# Redesigning a minibinder against thioredoxin

The target was thioredoxin from Eubacteriales.

Target sequence: MSLKELFESGYSFEQEFYKSELAYQEKAKDYRDIMKITKYTIEKIKSIDKEINILGFSELWCPDCQINLTVIDYITKLNPKIRLKLQSREGHEDIIKEHSDNGRVKIPIFIYLDSNFEKFGSFIEFPSNVRDVEFGDNQVEKIKTKKLYRKGSYMEQTIIDFLNSLE

Starting binder sequence: MDEIEEILEKLIKKMRKKMREDKEELEEEIEKLEDLDEDEIEELYEELEEEYEDYLEAIIDAVENLKHNPDDKDQILDIIDYIEDKFLR

Computed backbone of the complex, before any changes:
Amino acid sequence: MSLKELFESGYSFEQEFYKSELAYQEKAKDYRDIMKITKYTIEKIKSIDKEINILGFSELWCPDCQINLTVIDYITKLNPKIRLKLQSREGHEDIIKEHSDNGRVKIPIFIYLDSNFEKFGSFIEFPSNVRDVEFGDNQVEKIKTKKLYRKGSYMEQTIIDFLNSLE
Amino acid sequence: MDEIEEILEKLIKKMRKKMREDKEELEEEIEKLEDLDEDEIEELYEELEEEYEDYLEAIIDAVENLKHNPDDKDQILDIIDYIEDKFLR
Repeated sequence: MSLKELFESGYSFEQEFYKSELAYQEKAKDYRDIMKITKYTIEKIKSIDKEINILGFSELWCPDCQINLTVIDYITKLNPKIRLKLQSREGHEDIIKEHSDNGRVKIPIFIYLDSNFEKFGSFIEFPSNVRDVEFGDNQVEKIKTKKLYRKGSYMEQTIIDFLNSLE
Repeated sequence: MDEIEEILEKLIKKMRKKMREDKEELEEEIEKLEDLDEDEIEELYEELEEEYEDYLEAIIDAVENLKHNPDDKDQILDIIDYIEDKFLR
């Protein structure tokens, strides 16, 4: 299936959220409650004047999805020109590998599509600062960075990475 | 059902083995660093264990749910495959 067909047949954030076990719903809500985004970043999202279609492979049982799907949903609520549709990981391993690093089947993965459904960027598993540490060799730094990430300290970085993909 | 439980038992053993290997690697890195105190070292081991424990708890909860709701079998298999890819591959 094409990226456009996967987007058009995808389901909403609300469908993913409410089909998920209550424990995972509560985790996502906890992240939403602690999320802090600067006014500057909010205004940058609101100022986007073109249609953006985000195709996500995300499942709320995954802790990384609890964090980053929450962020992506938030930006779609700030700007209605930014739309989100989701597909399950199961049955889409080949597409995920094609758009991932190292050919791994990692979630969440968000593919950023323009109004013609042409890819201009992506998000793979972690915000860029966490990903950079994970690809390095410093085990202590990995643990310290992951601790802060899991507390929600890098939720704004996911938005900054999205904004950078627009440039 | 018995097949999924066997797969789960093998995954748990592999996850615990991988966690032990990561602890050994962390110990080697800590020995190279002379300025970490005992509280910092303890916190590093606790954070490493927490990551593995979070995923193990998710698997165990999912299997218990399957025992009462067999329609969730495909979700459990997907979770198992993801965890193998994330930690073991």

All structures and binding outcomes here were predicted by computation rather than measured.

## Design 1: D22N, A58E and Y82D

Binder Y82, in helix 3, lay against target W61, C62, R89, K106 and I107 and hydrogen-bonded to the I107 backbone. Binder D22 (helix 1) and A58 (helix 2) only grazed target Q139 and Y24, respectively.

In simulations of the complex, this variant was predicted to bind far less favorably than the starting sequence, which remained the parent sequence. No reliable binding arrangement emerged. Replacing a ring with a charge beside nonpolar groups was plausibly costly, although Y82D was not tested alone.

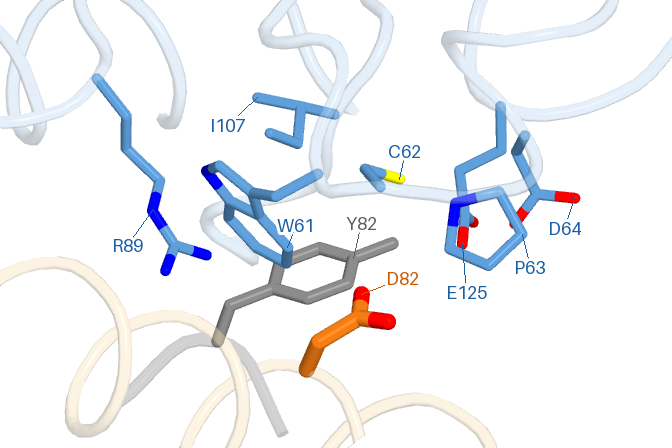
Y82D near target W61, C62 and I107, with the old side chain gray, the new one orange and target residues blue. In every panel, a dashed line is a polar contact in that particular model; a bond that most other predictions lack is treated as absent in the text.

## Design 2: D78N, Y82Q and K86R

Alongside Y82, two more helix 3 residues changed. D78 had paired with target R89, close to the acidic E59, E90 and E93, while K86 formed salt bridges with target D64 and E125.

The swaps were predicted to leave a weaker binder and were dropped. The model could not place it with confidence, perhaps because glutamine lacked tyrosine's broad aromatic face.

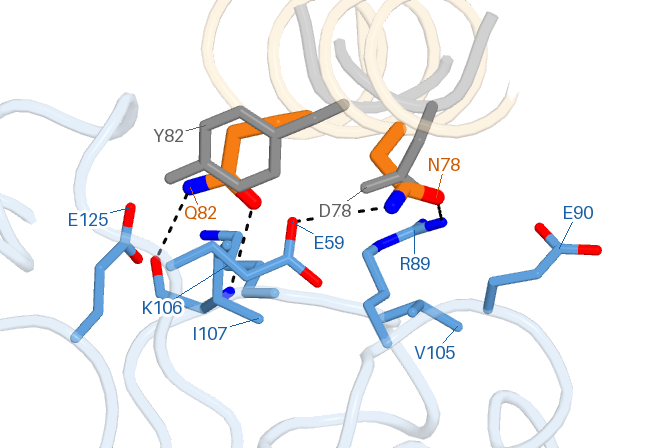
Y82Q and D78N with target R89, E90 and I107.

## Design 3: E43Y, Q75V and Y82N

Binder E43, in helix 2, formed a salt bridge with target K147. In helix 3, Q75 brushed target W61, against which Y82 also rested.

Next to the parent sequence, the variant was predicted to bind far worse and was discarded. Its contacts were uncertain, but a smaller polar residue at 82 had again accompanied a loss, suggesting that the ring mattered.

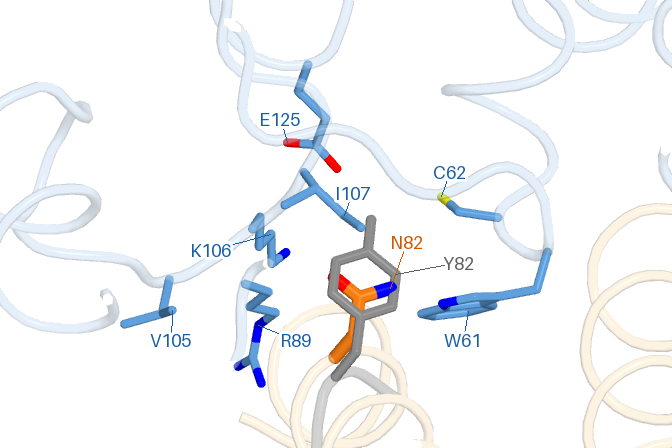
Y82N with target W61, C62 and I107.

## Design 4: E51D, D78Q and Y82W

Binder E51, in helix 2, paired with target K146 and R150. Binder D78 sat by target R89 amid like charges, and Y82 covered the target's W61 and I107.

In simulations, the variant was predicted to bind more favorably, and it became the parent sequence. D51 preserved the salt bridges. Q78 hydrogen-bonded to target R89, E93 and the E90 backbone, while W82 nestled against target W61, C62, P63 and I107 without tyrosine's hydrogen bond. Elsewhere, binder E29 gained contact with target N138 and Q139, and binder Y55 left target P63. A larger ring and less charge repulsion could both have helped, but their effects were not separated.

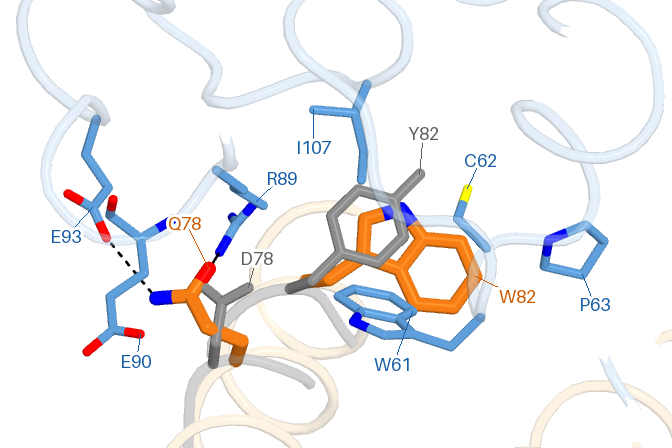
Y82W and D78Q with target W61, P63, R89 and E93.

## Design 5: Y45F

Binder Y45, in helix 2, had no lasting contact with the target. This swap removed its hydroxyl group.

Swapping in phenylalanine gave a stronger predicted binder, and Y45F was carried forward. F45 did not engage the target either, and binder Q78 lost its bond to the target's E90 backbone, so the contacts did not explain the gain.

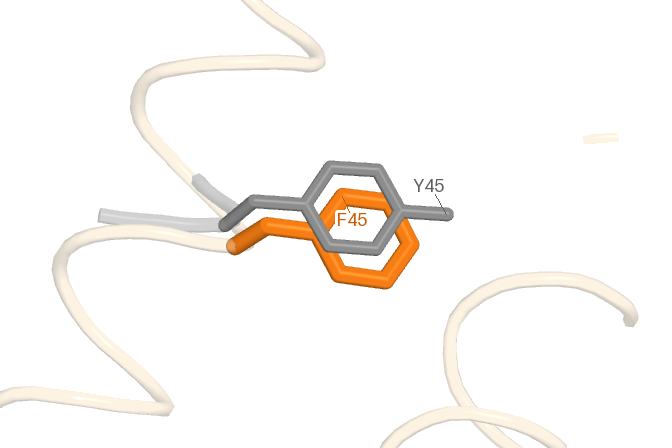
Y45F, with no target residue near enough to draw.

## Design 6: L36F, E43Q and N65Q

Binder L36 occupied a loop without consistently reaching the target. In helix 2, E43 paired with target K147, and N65 skimmed target E21.

Compared with the parent sequence, the variant was computed to bind worse and was set aside. F36 reached target V140 and Q65 stayed marginal, but Q43 lost the salt bridge. The added nonpolar contact may have been too little to repay the lost attraction.

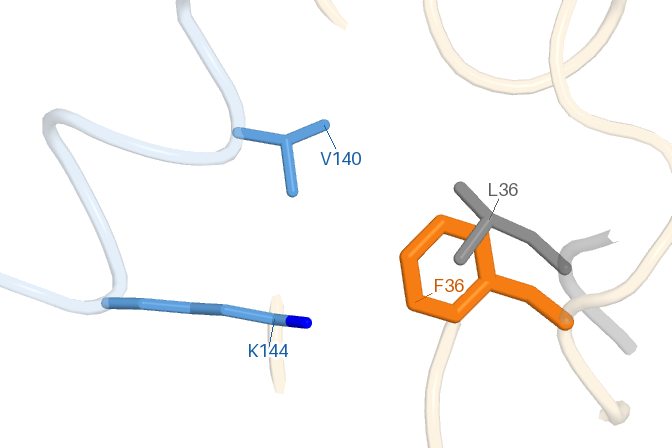
L36F with target V140 and K144.

## Design 7: D51E, W82N and K86R

Binder D51 paired with target K146 and R150, W82 covered target W61, C62 and P63, and K86 bridged target D64 and E125.

The simulated variant was expected to bind far less favorably than the parent sequence and was not kept. It had no dependable placement on the target. Because the other swaps conserved charge, losing the ring at 82 was the likeliest cause, consistent with the earlier polar replacements.

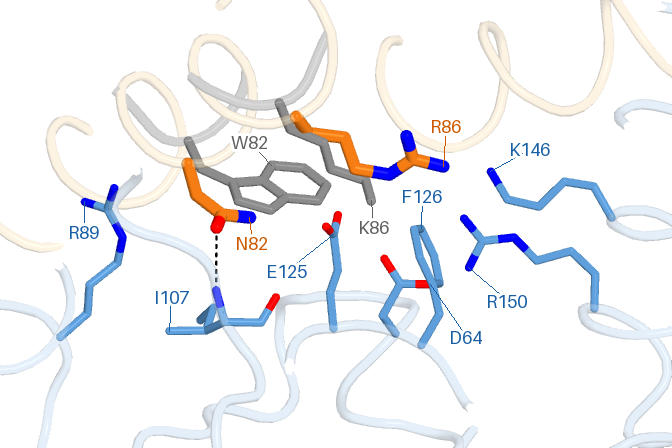
W82N and K86R with target D64, I107 and E125.

## Design 8: E25L

Binder E25, in helix 1, made only glancing contact with target Q139.

Introducing leucine was predicted to weaken binding, so E25 stayed. L25 found no stable partner. Binder D74 lost contact with target E90, binder D85 lost a backbone hydrogen bond to target R104, and binder D72 approached the like-charged target E21. These distant changes suggested an indirect effect.

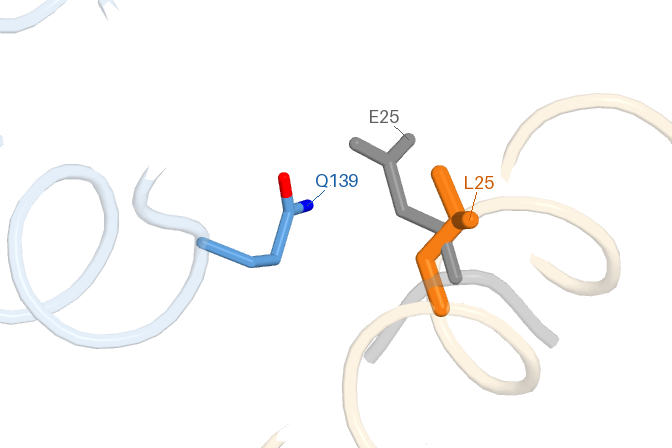
E25L with target Q139.

## Design 9: L48D, D61L and D85E

In binder helix 2, L48 leaned on target I143 and D61 grazed target Y24. D85, in helix 3, held target R104 and V105 through close contact and backbone hydrogen bonds.

Beside the parent sequence, this design showed worse predicted binding and was dropped. L61 settled against target Y24, but D48 placed a charge against the nonpolar target I143, and E85 kept only faint contacts. Either could have outweighed the new packing.

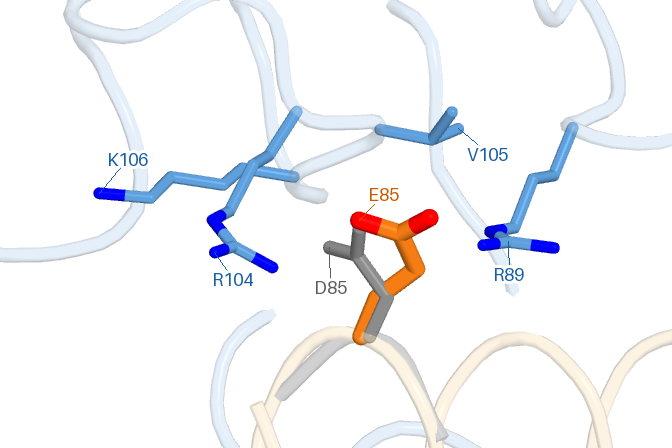
D85E with target R89, R104 and V105.

## Design 10: E43S, D81E and D85A

Binder E43 and D81 (helix 3) formed salt bridges with target K147 and R89, respectively, while D85 engaged the target loop at R104 and V105.

In the simulated complex, predicted binding was far less favorable, and the parent sequence stood. E81 retained its salt bridge, but S43 disengaged and A85 scarcely reached the loop. Binder Q78 also traded its hydrogen bond with target R89 for one with W61. Removing the acids at 43 and 85 probably contributed, in unknown proportions.

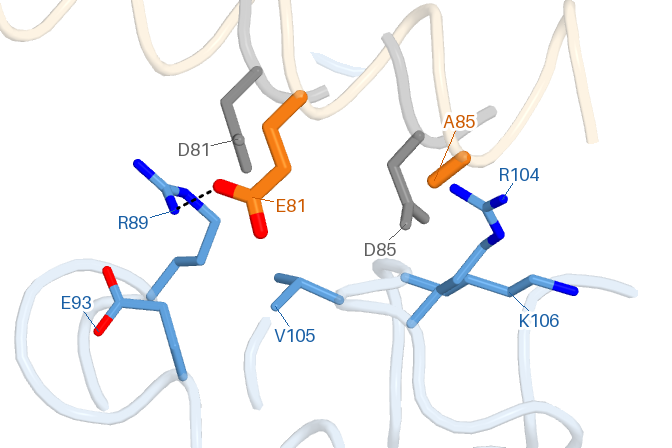
D85A and D81E with target R89, R104 and V105.

## Design 11: D81P

Binder D81 paired with target R89 and directly preceded W82 in the helix.

Swapping in proline left a far weaker predicted binder, which was rejected. The salt bridge vanished, and binder Q78 lost its packing against target R89 and its hydrogen bond to E93. Proline lacks both the charge and the backbone NH, so it likely disturbed helix 3 as well as removing an attraction.

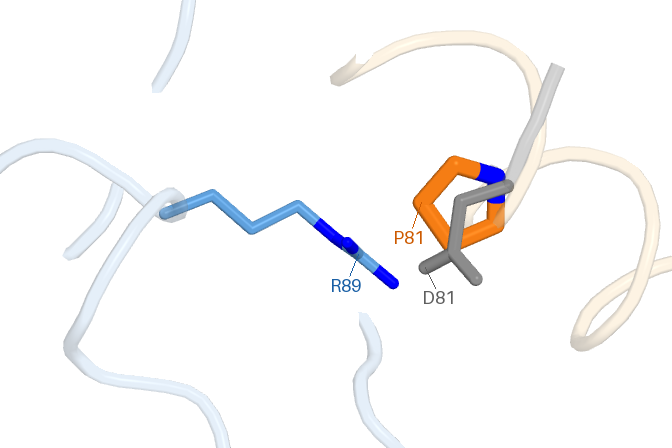
D81P with target R89.

## Design 12: D85E

Binder D85, which lay along target R104 and V105, was now lengthened by one methylene with no accompanying swaps.

Relative to the parent sequence, the variant was computed to bind worse, and D85 was retained. E85 still bonded to the target's V105 backbone but let go of R104, as did the binder's own R89. The salt bridge from binder D54 to target R150 also disappeared. With charge unchanged, the shorter acid apparently fitted this loop better.

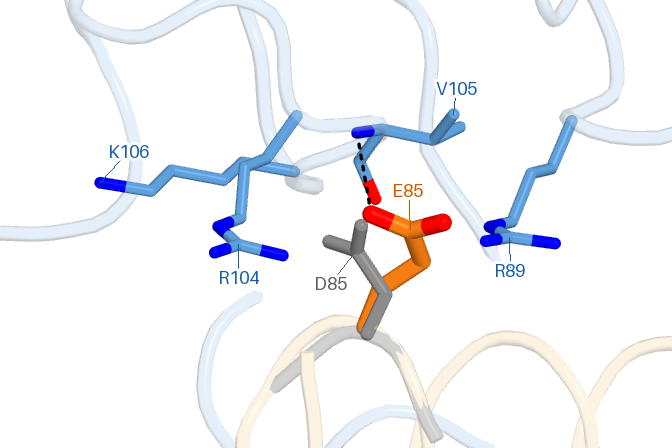
D85E with target R104, V105 and K106.

## Design 13: E47D, A58Q and K86R

In binder helix 2, E47 lay against target I143 and paired with K147 and R150, whereas A58 had no regular partner. Binder K86 bridged target D64 and E125.

In simulations, this variant was predicted to bind more favorably than the parent sequence, which it replaced. D47 kept target I143 and K147 but not R150. Q58 hydrogen-bonded to the target's W61 backbone and touched P63. R86 maintained the salt bridges and added contact with target F126, despite nearing the positive K146. The longer reach at 58 and 86 plausibly helped, though no swap was isolated.

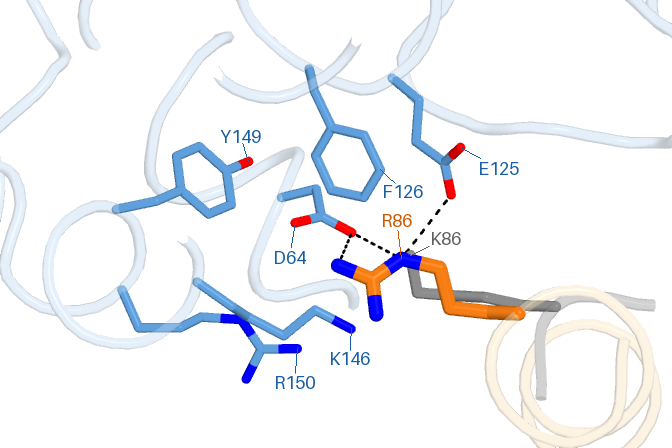
K86R with target D64, E125 and F126.

## Design 14: E25D, I79K and R86F

Binder E25 brushed target Q139. In helix 3, I79 rested on target W61, and R86 engaged target D64, E125 and F126.

Together the swaps were predicted to make a far weaker binder, and none was kept. No trustworthy complex was obtained. A charge beside the target's tryptophan and a nonpolar ring facing its acids were both plausible mismatches.

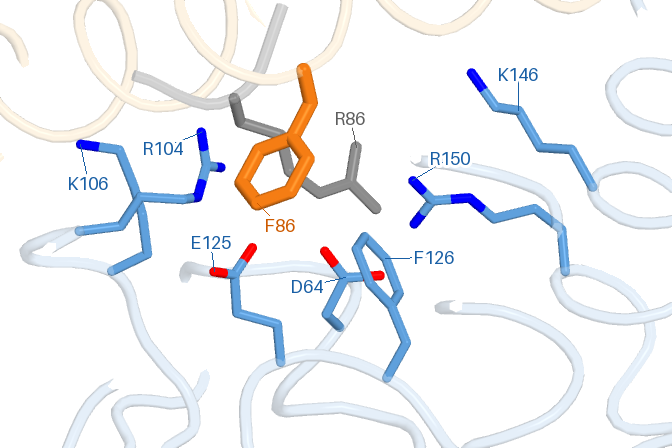
R86F with target D64, E125 and F126.

## Design 15: R86F

Here binder R86, the partner of target D64, E125 and F126, was replaced alone.

Next to the parent sequence, the variant was computed to bind far worse, so arginine stayed. F86 made no sustained contact, and the binder shifted, breaking its links from E29, D54 and Q58 to the target's Q139 backbone, R150 and W61 backbone, respectively. A positive charge at 86 therefore seemed to help position the whole binder.

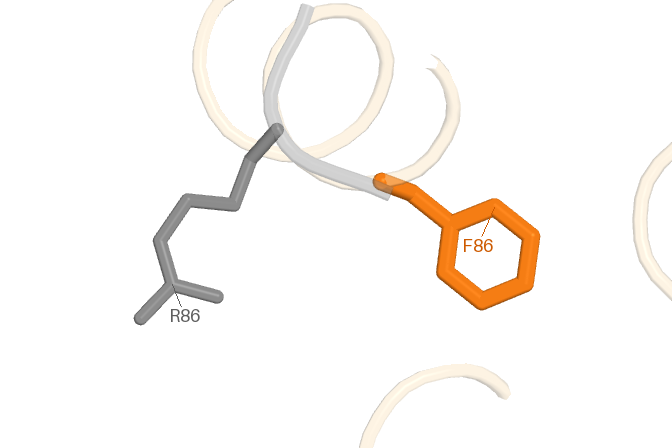
R86F, with the old binder laid onto the new pose and no target residue near enough to draw.

## Design 16: Q75E

Binder Q75 lay against target W61. The swap added a negative charge with little change in shape.

In simulations, the variant was predicted to bind about as favorably as the parent sequence, which was left unchanged. E75 kept the W61 contact and hydrogen-bonded to target Y24, while binder Q78 also reached W61. The cost of partly shielding a charge from water may have offset these gains.

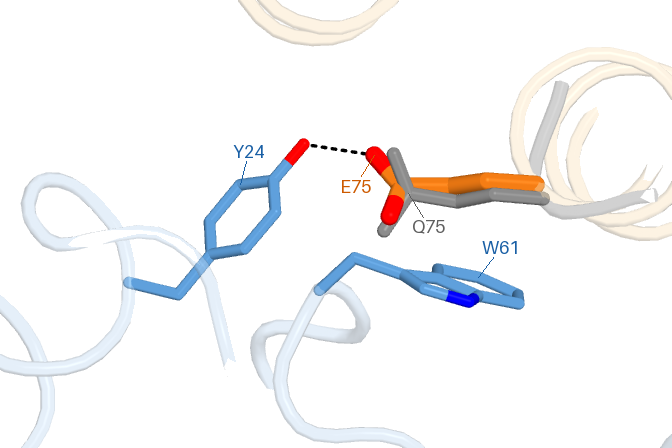
Q75E with target Y24 and W61.

## Design 17: E29L, N65A and I79M

Binder E29, in helix 1, touched target N138, Q139 and V140 and bonded to the Q139 backbone. Binder N65 contacted target E21 and hydrogen-bonded to Y24, while I79 met target W61.

Making these swaps yielded a weaker predicted binder, which was not adopted. M79 preserved its contact, but L29 retained only target V140, and A65 hardly reached target E21. The lost hydrogen bonds probably outweighed new contacts between helix 1 and target Q139.

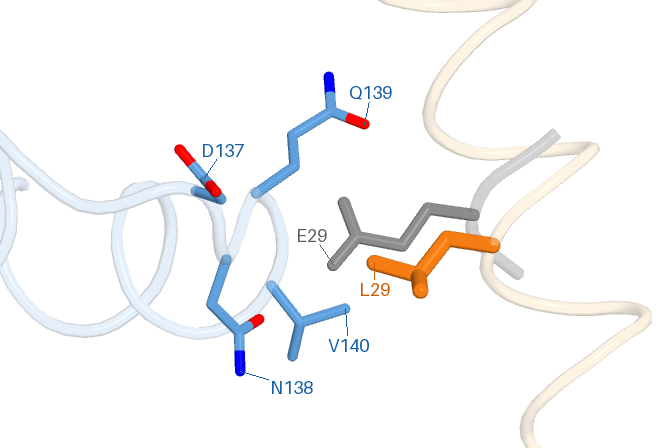
E29L with target N138, Q139 and V140.

## The final sequence and what the target favored

Design 13 was the best overall, with far better predicted binding than the start. It carried Y45F, E47D, E51D, A58Q, D78Q, Y82W and K86R.

Final binder sequence: MDEIEEILEKLIKKMRKKMREDKEELEEEIEKLEDLDEDEIEELFEDLEEDYEDYLEQIIDAVENLKHNPDDKDQILQIIDWIEDRFLR

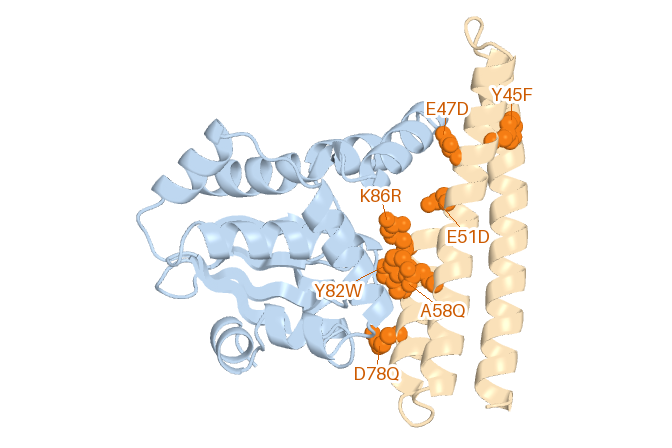
The final complex, with the target pale blue, the binder pale orange and side chains that differ from the start as orange spheres.

The predictions favored a binder whose helix 3 presented an aromatic residue at 82, tryptophan in the best design, to target W61, C62, P63 and I107. They also favored a positive residue at 86 for target D64 and E125, aspartate at 85 for the target's R104 loop, and an acid at 81 for target R89. In the best design, neutral Q78 supplied hydrogen bonds among the target's acids, and nonpolar I79 flanked target W61.

On helix 2, the favored sequence offered acids at 43, 47, 51 and 54 to target K146, K147 and R150, and leucines at 44 and 48 to the patch around target I143. Polar binder residues at 29, 58 and 65 added hydrogen bonds, while phenylalanine at 45 helped without steady target contact.

The predictions argued against proline at 81, phenylalanine at 86, a longer acid at 85, leucine at 25 and every design with a small polar residue at 82. Less certainly, because those swaps came in groups, they also discouraged removing the acid at 43 or putting a charge at 48 or 79.